The surface this antibody Fv covers is mostly loop, with short stretches of helix and strand at its edges. It belongs to a methyltransferase domain-containing protein from Bacteria, possibly one domain of a longer chain. It offers prolines and a tryptophan, exposed backbone, and a few charged groups. Everything below, structures and outcomes alike, is computed by a structure prediction model rather than measured, and real binding may differ.

Target sequence: MATLEFGEEGARQVERTYATPDVVAQRAQVLALLAPQAGERVLDIGSGPGYLAESIADAVGPTGAVHGLDPSEAMNALAKARCTSRPWVHIQ

Starting binder, VH then VL: VH: EVQLLESGGGLVQPGGSLRLSCAASGFTFSDHHMSWVRQAPGKGLEWVSTINEDGSYSYDAESVKGRFTISRDNSKNTLYLQMNSLRAEDTAVYYCAKLEEVIIGFRELSIFAPWGQGTLVTVSS VL: QSALTQPRSVSGSPGQSVTISCTGTRSDVRNLNYVSWYQQHPGKAPKVIIYDVSKRPSGVPDRFSGSKSGNTASLTISGLQAEDEADYYCSAIGKYGHLFGGGTKVTVL

A model of the two together, with the target as the first chain:
């Protein structure tokens, strides 16, 4: 339904917003505080376009898991695309 | 009571193939990761391979990657290990193990509980 | 080389305590935050006796205890009994796979 309307133009706008220095720094601070460990199964509430979920997934590895929850179908589509190479990420 | 029963072991020549099965009962099979863990005679435990709940991904020990394939059929409550290009060092008792999720705060971790009785694979000329 | 190092054997008399060490050497398991311990009697499948460093599953006697300090985890068996004669393996979850120590044979004298 919203896939085309949120397609390339919406994705570029989300990418621009989430790539700003302030947002990148905040995400790094959250990740450092969370300190995900190998093999952990982690729930990411409000996962949005999947940047934090991707970072958590890389830290926990395939022995762990990340479950991303976001009410936005459009955000979930971006997160699934971002995390497609990490099958231990489950976006809902 | 959770039960895991391995079968399919036997004597095979180097370079040969074997398929192991593990019949599961007493739990909702499709809710759990499953693993194979092996033990060469007189040696310690070595993890082999693990598969997730719906079989959408798996990960293997480096020593078997590319040669062994873990799979599952949730309609039959059965775990499989297809072993190809077998070598003498693959000689071992192969255990099927359920990964039990344990909750620690808002995190979950997996432990191997329970294990089956094992099936012996002997790779010899 | 094993990423989890255990002594090959320990022994004790009935009623004594024995302690088995497990030292993590590889970076993804060195912290041993979630170490588990498995007991294996001869000819039998392993059984988990300790998880998350110090927790006991239901049915495991409280004479089995676990702890850690630094990059070393310990399993202590107090009030040693003949049935405790078995092999004991520590286990940790690495990033790309599961790891077992080399195992420690406990002999009850």
């Amino acid at each position: 339904m919203a896939t085309l309307e949120f397609g390339e133009e919406g994705a570029r706008q989300v990418e621009r917003t989430y790539a700003t220095p302030d947002v990148v720094a905040q995400r790094a601070q959250v990740l450092a505080l969370l300190a995900p460990q190998a093999g952990e199964r982690v729930l990411d509430i409000g996962s949005g376009p999947g940047y934090l979920a991707e970072s958590i997934a890389d830290a926990v590895g395939p022995t762990g898991a990340v479950h991303g929850l976001d009410p936005s179908e459009a955000m979930n589509a971006l997160a699934k695309a971002r995390c497609t190479s990490r099958p231990w990420v489950h976006i809902q | 009571e959770v039960q895991l029963l391995e079968s399919g072991g036997g004597l095979v020549q180097p370079g040969g193939s074997l398929r192991l099965s593990c019949a599961a009962s007493g739990f909702t099979f499709s809710d759990h990761h499953m693993s194979w863990v092996r033990q060469a005679p007189g040696k310690g435990l070595e993890w082999v391979s693990t598969i997730n709940e719906d079989g959408s991904y798996s990960y293997d020990a480096e020593s078997v990657k590319g040669r062994f394939t873990i799979s599952r059929d949730n309609s039959k409550n059965t775990l499989y290990l297809q072993m190809n290009s077998l070598r003498a060092e693959d000689t071992a008792v192969y255990y099927c193990a359920k990964l039990e999720e344990v909750i620690i705060g808002f995190r979950e971790l997996s432990i191997f509980a329970p294990w089956g009785q094992g099936t012996l694979v002997t790779v010899s000329s | 080389q094993s990423a989890l190092t255990q002594p090959r054997s320990v022994s004790g008399s009935p009623g004594q305590s024995v302690t088995i060490s497990c030292t993590g050497t590889r970076s993804d398991v060195r912290n041993l935050n979630y170490v588990s311990w498995y007991q294996q009697h001869p000819g039998k499948a392993p059984k988990v006796i300790i998880y998350d460093v110090s927790k006991r599953p239901s049915g495991v006697p409280d004479r089995f205890s676990g702890s850690k300090s630094g990059n070393t985890a310990s399993l202590t068996i107090s009030g040693l009994q003949a049935e405790d004669e078995a092999d004991y393996y520590c286990s940790a979850i690495g990033k790309y796979g599961h790891l077992f120590g080399g195992g420690t044979k406990v002999t009850v004298l």

Residues are numbered sequentially along each chain, so these are not Kabat or IMGT numbers.

In the starting model, VH Tyr57 lies against target Pro87 and Trp88, and VH Tyr59 against target Pro62 and Thr63. VH Glu53, Glu101 and Glu108 pair with target Arg41, while VH Arg107 pairs with target Glu40. On the VL side, Tyr34 also reaches Glu40, and Ile93 through Tyr96 sit around the target loop that includes Gly61, Pro62 and Thr63.

### Step 1: VH Tyr59→Thr

Tyr59→Thr in VH is predicted to weaken binding to the target. Tyr59, in CDR-H2, lies against target Pro62 and Thr63. The model finds no dependable placement for Thr59, so its contacts can't be compared. A likely reason is lost size: threonine has no ring to cover the proline. The working design keeps Tyr59.

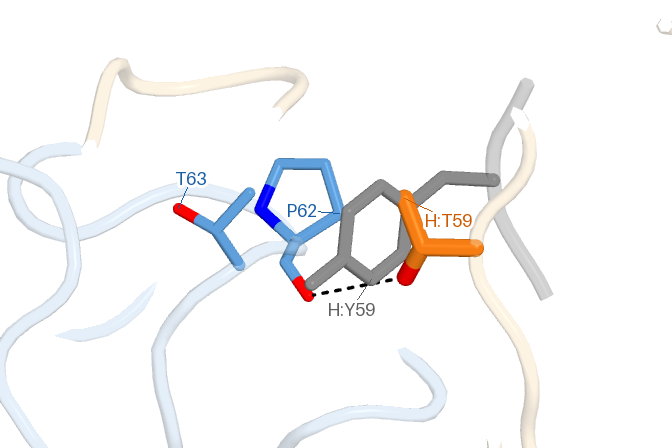
Close-up of VH Tyr59→Thr near target Pro62 and Thr63, with the old side chain gray, the new one orange and the target's residues blue. Only one of the repeated predictions is pictured each time, with dashes for its possible hydrogen bonds; the description keeps to bonds found in a majority of the models.

### Step 2: VL Tyr96→Arg

The VL Tyr96→Arg variant shows poorer predicted binding. Tyr96, in CDR-L3, rests on target Pro62 from the VL side. Arg96 gets no dependable placement in the model. Probably a flexible, charged chain is a poor swap for a ring against proline. Tyr96 stays.

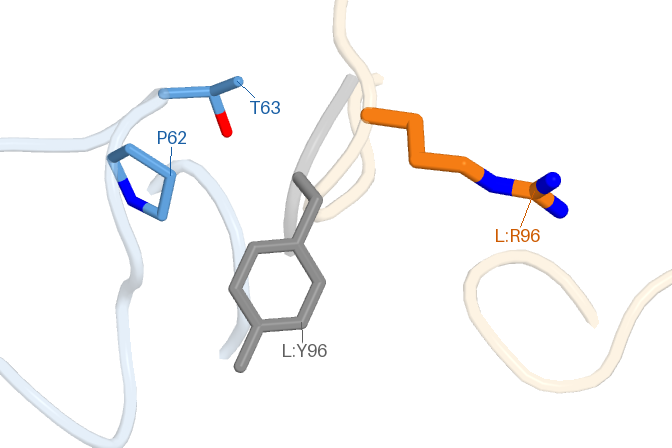
Close-up of VL Tyr96→Arg, with target Pro62 and Thr63.

### Step 3: VL Gly94→Arg

Against the target, the VL Gly94→Arg form is expected to perform on a par with the working design. Gly94, in CDR-L3, bonds to target Thr63 through its own backbone, and Arg94 keeps that bond, as a backbone contact can when only the side chain changes. Elsewhere, VL Lys95 gains a backbone bond to Thr63, while VH Glu101 loses its salt bridge to Arg41, VL Asn31 its bond to Gln37, and VL Ile93 its contact with Gly39. The change is not carried forward.

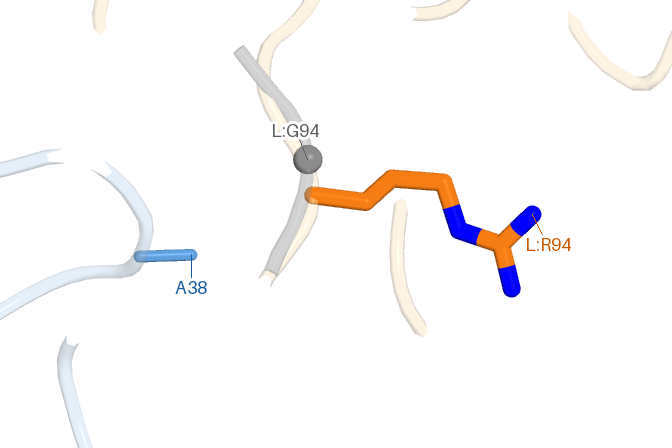
Close-up of VL Gly94→Arg, with target Ala38.

### Step 4: VH Arg107→Phe

Once VH Arg107→Phe is made, the predicted interaction with the target is undermined. Arg107, in CDR-H3, forms a salt bridge with target Glu40 and bonds to the backbone of target Leu34. Phe107 has no dependable placement. Phenylalanine carries no charge, so it can't replace the salt bridge, which is the likely problem. Arg107 remains.

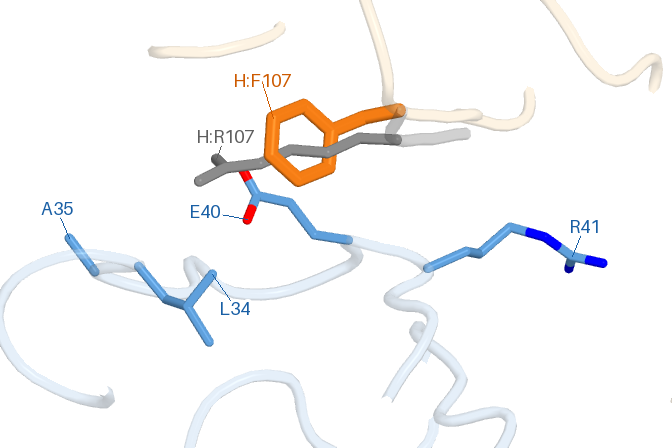
Close-up of VH Arg107→Phe, with target Leu34, Ala35, Glu40 and Arg41.

### Step 5: VH Ser110→Ala

Ser110→Ala in VH is predicted to leave binding to the target as is. Ser110, in CDR-H3, only grazes target Arg41, and Ala110 has no lasting contact, so there is probably little to lose. Around it, VH Tyr57 gains contact with Pro62 and VL Lys95 a backbone bond to Thr63, while VL Asn31 loses its bond to Gln37. The working design keeps Ser110.

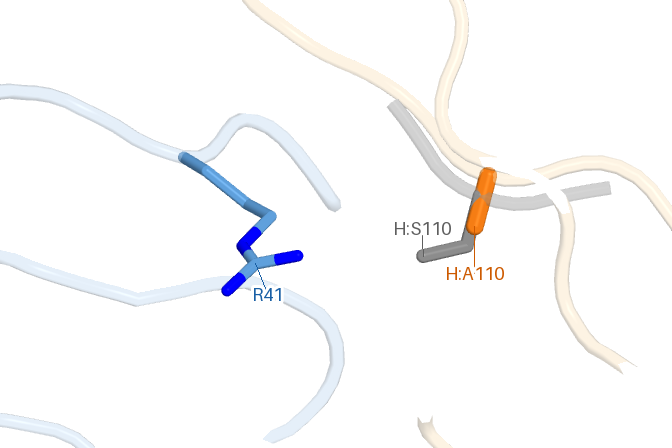
Close-up of VH Ser110→Ala, with target Arg41.

### Step 6: VL Tyr34→Leu

The VL Tyr34→Leu variant shows poorer binding in the prediction. Tyr34, in CDR-L1, both hydrogen-bonds to target Glu40 and lies against it. The model can't place Leu34 dependably. Leucine is nonpolar and can't make that hydrogen bond, which plausibly accounts for the drop. Tyr34 stays.

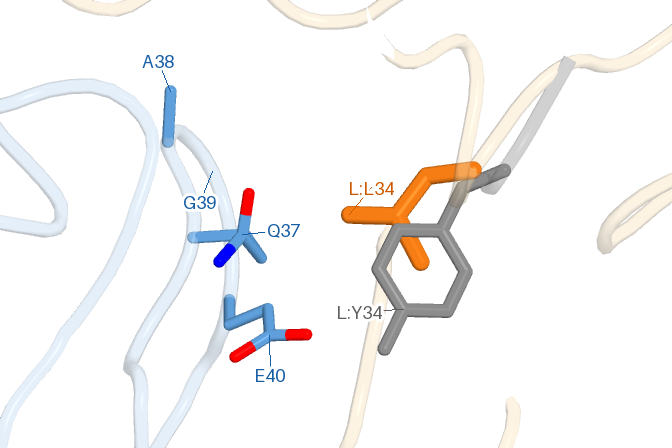
Close-up of VL Tyr34→Leu, with target Gln37, Ala38, Gly39 and Glu40.

### Step 7: VH Leu109→Ile

Against the target, the VH Leu109→Ile form is predicted to perform better than the working design. Leu109, in CDR-H3, sits against target Glu40, and Ile109 does the same. Elsewhere, VL Lys95 gains a backbone bond to Thr63 and VL Asn31 loses its bond to Gln37. The same two shifts accompany Ser110→Ala, which brings no gain, so the contacts don't really explain this one. Ile109 is carried forward.

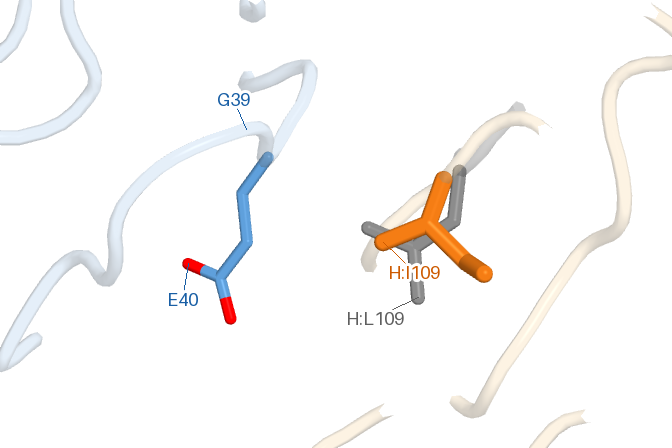
Close-up of VH Leu109→Ile, with target Gly39 and Glu40.

### Step 8: VH Tyr57→Phe

Once VH Tyr57→Phe is made, the interaction with the target is expected to hold as it was in the working design. Tyr57, in CDR-H2, lies against target Pro87 and Trp88. Phe57 keeps both and adds Pro62. The two side chains differ only by a hydroxyl, so the ring seems to do most of the work here. Tyr57 is retained.

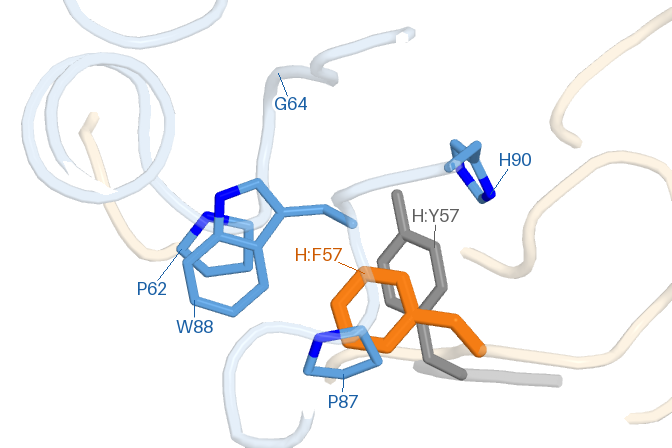
Close-up of VH Tyr57→Phe, with target Pro62, Gly64, Pro87, Trp88 and His90.

### Step 9: VL Tyr96→Phe

Tyr96→Phe in VL is predicted to leave binding to the target unchanged. Tyr96 covers target Pro62, and so does Phe96. Set beside the arginine of step 2, this suggests that the aromatic ring matters and the hydroxyl is dispensable. The working design keeps Tyr96.

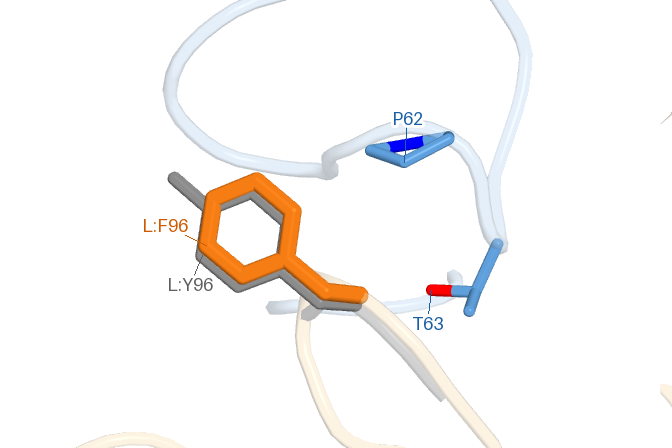
Close-up of VL Tyr96→Phe, with target Pro62 and Thr63.

### Step 10: VL Gly94→Pro + Tyr96→Gly

The VL Gly94→Pro + Tyr96→Gly variant shows poorer predicted binding. Pro94 keeps the backbone bond to target Thr63. Gly96 has no side chain and merely brushes Pro62 and Thr63, where Tyr96 covered Pro62. VL His98 picks up contact with Thr63. Losing the ring is the likelier cause, but the two changes come together and neither is tested alone. Neither is carried forward.

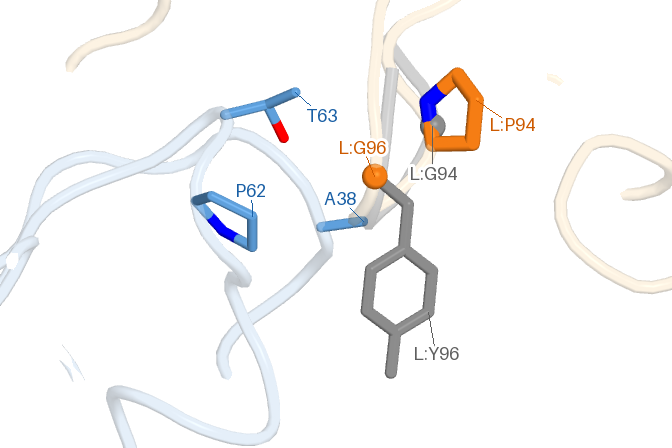
Close-up of VL Gly94→Pro + Tyr96→Gly, with target Ala38, Pro62 and Thr63.

### Step 11: VL Asp28→Gly

Against the target, the VL Asp28→Gly form is modelled as performing on a par with the working design. Asp28, in CDR-L1, has only a marginal contact with target Ala38, and Gly28 has no lasting one. A side chain that contributes so little can probably be trimmed without much effect. Asp28 stays.

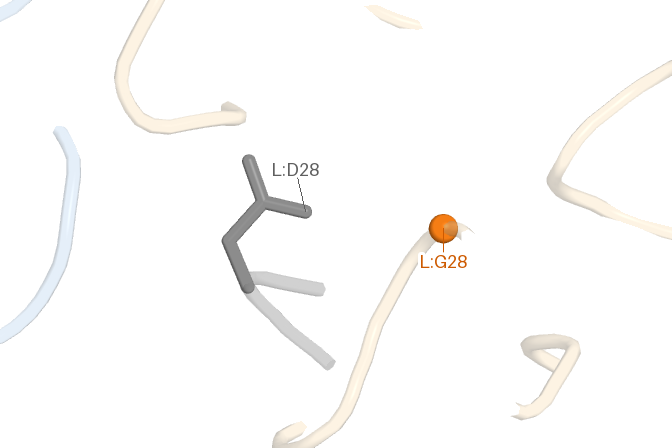
Close-up of VL Asp28→Gly, with the old binder laid onto the new pose and no target residue close enough to be drawn.

### Step 12: VH Tyr57→Glu

Once VH Tyr57→Glu is made, the predicted interaction with the target is undermined. Tyr57 touches target Pro87 and Trp88; Glu57 keeps Pro87 but loses Trp88. Phenylalanine holds its own at this position, so the likely fault is swapping an aromatic ring for a charged chain on a largely nonpolar patch. Tyr57 remains.

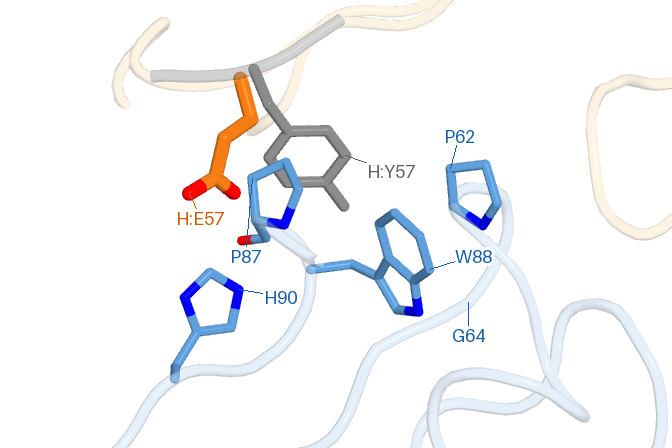
Close-up of VH Tyr57→Glu, with target Pro62, Gly64, Pro87, Trp88 and His90.

### Step 13: VL Asn33→Ile + Gly94→Ser

Asn33→Ile + Gly94→Ser in VL is predicted to leave binding to the target as is. In the working design, Asn33, in CDR-L1, hydrogen-bonds to target Gln37; Ile33 can only lie against it. Ser94 keeps the backbone bond to Thr63, while VL Ile93 loses contact with Gly39. The hydrogen bond to Gln37 may be worth little, though the pairing blurs the view. Neither change is kept.

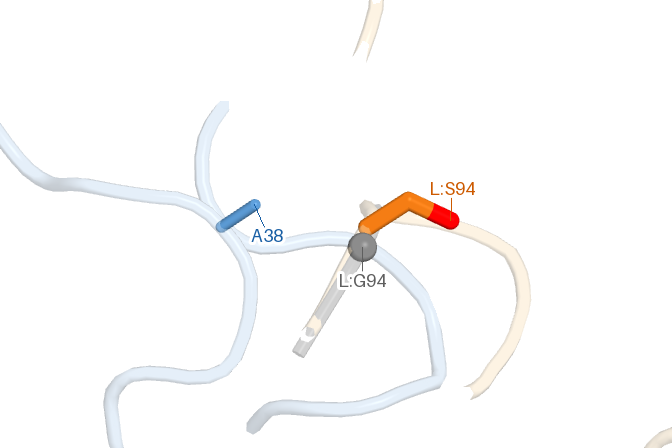
Close-up of VL Gly94→Ser, with target Ala38.

### Step 14: VH Glu101→Trp

The VH Glu101→Trp variant shows better predicted binding. In the working design, Glu101, in CDR-H3, rests against target Arg41. Trp101 also rests on Arg41 and reaches Gly64. The larger aromatic surface probably outweighs the lost negative charge. Trp101 is carried forward.

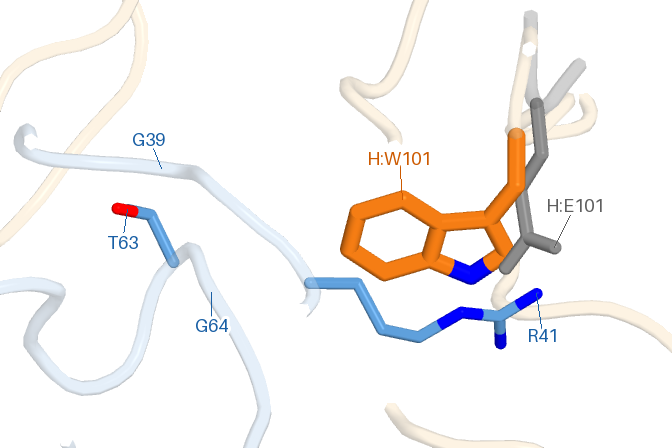
Close-up of VH Glu101→Trp, with target Gly39, Arg41, Thr63 and Gly64.

### Step 15: VH His33→Arg + VL Gly97→Glu

Against the target, the VH His33→Arg + VL Gly97→Glu form is predicted to perform better than the working design. His33, in CDR-H1, has no lasting contact with the target. Arg33 hydrogen-bonds to the backbone of Pro62, Thr63 and Gly64. VL residue 97, in CDR-L3, only skims Thr63 before and after, and VL Lys95 loses contact with Gly61. The new bonds make Arg33 the likelier source of the gain, but the changes are never separated. Both are carried forward.

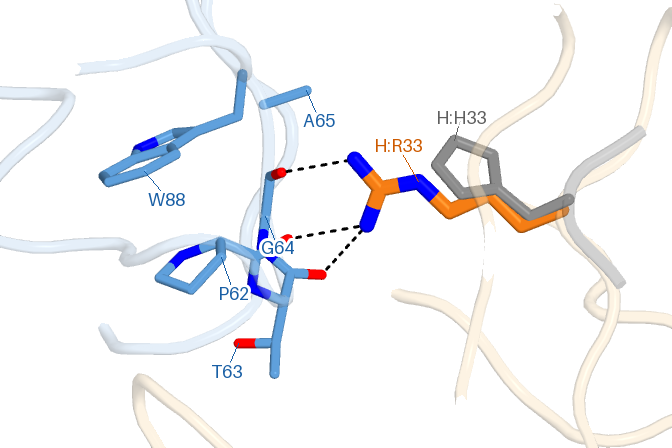
Close-up of VH His33→Arg, with target Pro62, Thr63, Gly64, Ala65 and Trp88.

### Step 16: VL Asn33→Thr

Once VL Asn33→Thr is made, the interaction with the target is expected to be preserved. Asn33 hydrogen-bonds to target Gln37, whereas the smaller Thr33 only skims it. VL Lys95 regains contact with Gly61. As with isoleucine in step 13, losing the bond to Gln37 appears to cost little. Asn33 stays.

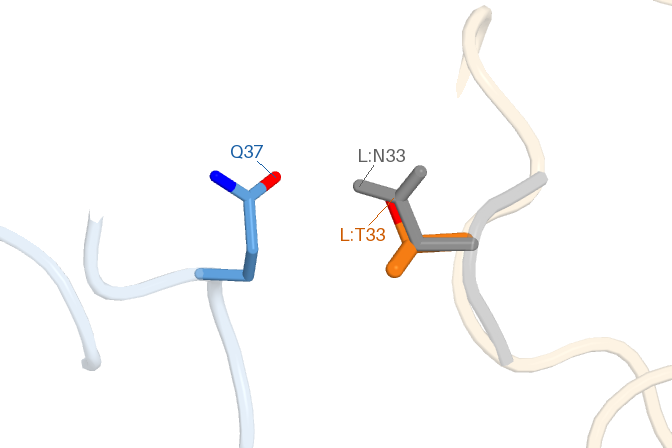
Close-up of VL Asn33→Thr, with target Gln37.

### Step 17: VH Tyr57→Phe, on the current working design

Tyr57→Phe in VH is again predicted to leave binding to the target as is, now with Trp101 and Arg33 in place. Phe57 keeps target Pro87 and Trp88 and adds Pro62, and VH Arg107 gains contact with Val42. The ring again seems to be enough, and the extra contacts bring no visible benefit. Tyr57 stays.

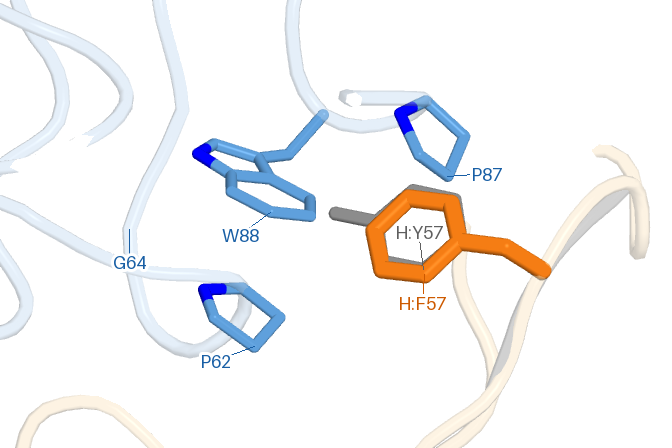
Close-up of VH Tyr57→Phe, with target Pro62, Gly64, Pro87 and Trp88.

### Where it ends up

The best design overall is the one from step 15, carrying VH Leu109→Ile, Glu101→Trp and His33→Arg with VL Gly97→Glu. It is predicted to bind far better than the start, and its modelled interface is confident.

Final binder, VH then VL: VH: EVQLLESGGGLVQPGGSLRLSCAASGFTFSDHRMSWVRQAPGKGLEWVSTINEDGSYSYDAESVKGRFTISRDNSKNTLYLQMNSLRAEDTAVYYCAKLEWVIIGFREISIFAPWGQGTLVTVSS VL: QSALTQPRSVSGSPGQSVTISCTGTRSDVRNLNYVSWYQQHPGKAPKVIIYDVSKRPSGVPDRFSGSKSGNTASLTISGLQAEDEADYYCSAIGKYEHLFGGGTKVTVL

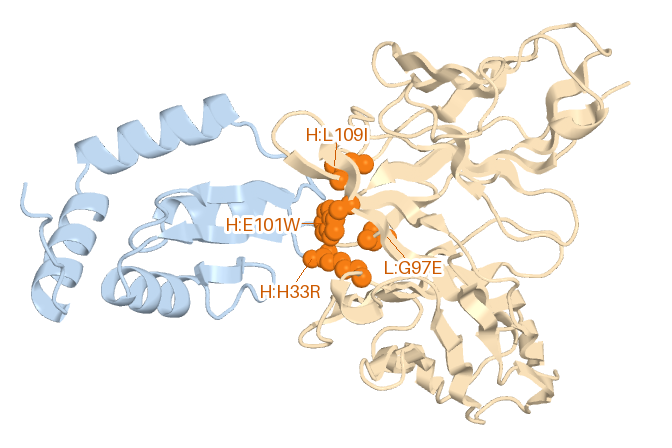
The whole final complex, with the target pale blue, the binder pale orange and the side chains that differ from the start shown as orange spheres.

### What this target wants from a binder

The predictions favor aromatic rings over the prolines and tryptophan. At VH 57 and VL 96, tyrosine and phenylalanine do equally well; avoid glutamate at the first and arginine at the second. Keep a tyrosine at VH 59, where threonine does worse and no other ring is tried.

Around target Glu40, keep VH Arg107 for its charge and VL Tyr34 for its hydrogen bond; the nonpolar replacements tried there do worse. Isoleucine beats leucine at VH 109, for reasons the contacts don't show. Near target Arg41, tryptophan at VH 101 is favored, alongside the salt bridge from VH Glu108, a position never varied here.

The target backbone from Pro62 to Gly64 seems to welcome an arginine at VH 33, with the caveat that it arrives together with VL Glu97. VL 94 bonds through its backbone and tolerates arginine, and serine in a paired change. VL 28, VL 33 and VH 110 look permissive, so they are poor places to seek large gains but reasonable ones to adjust for other needs.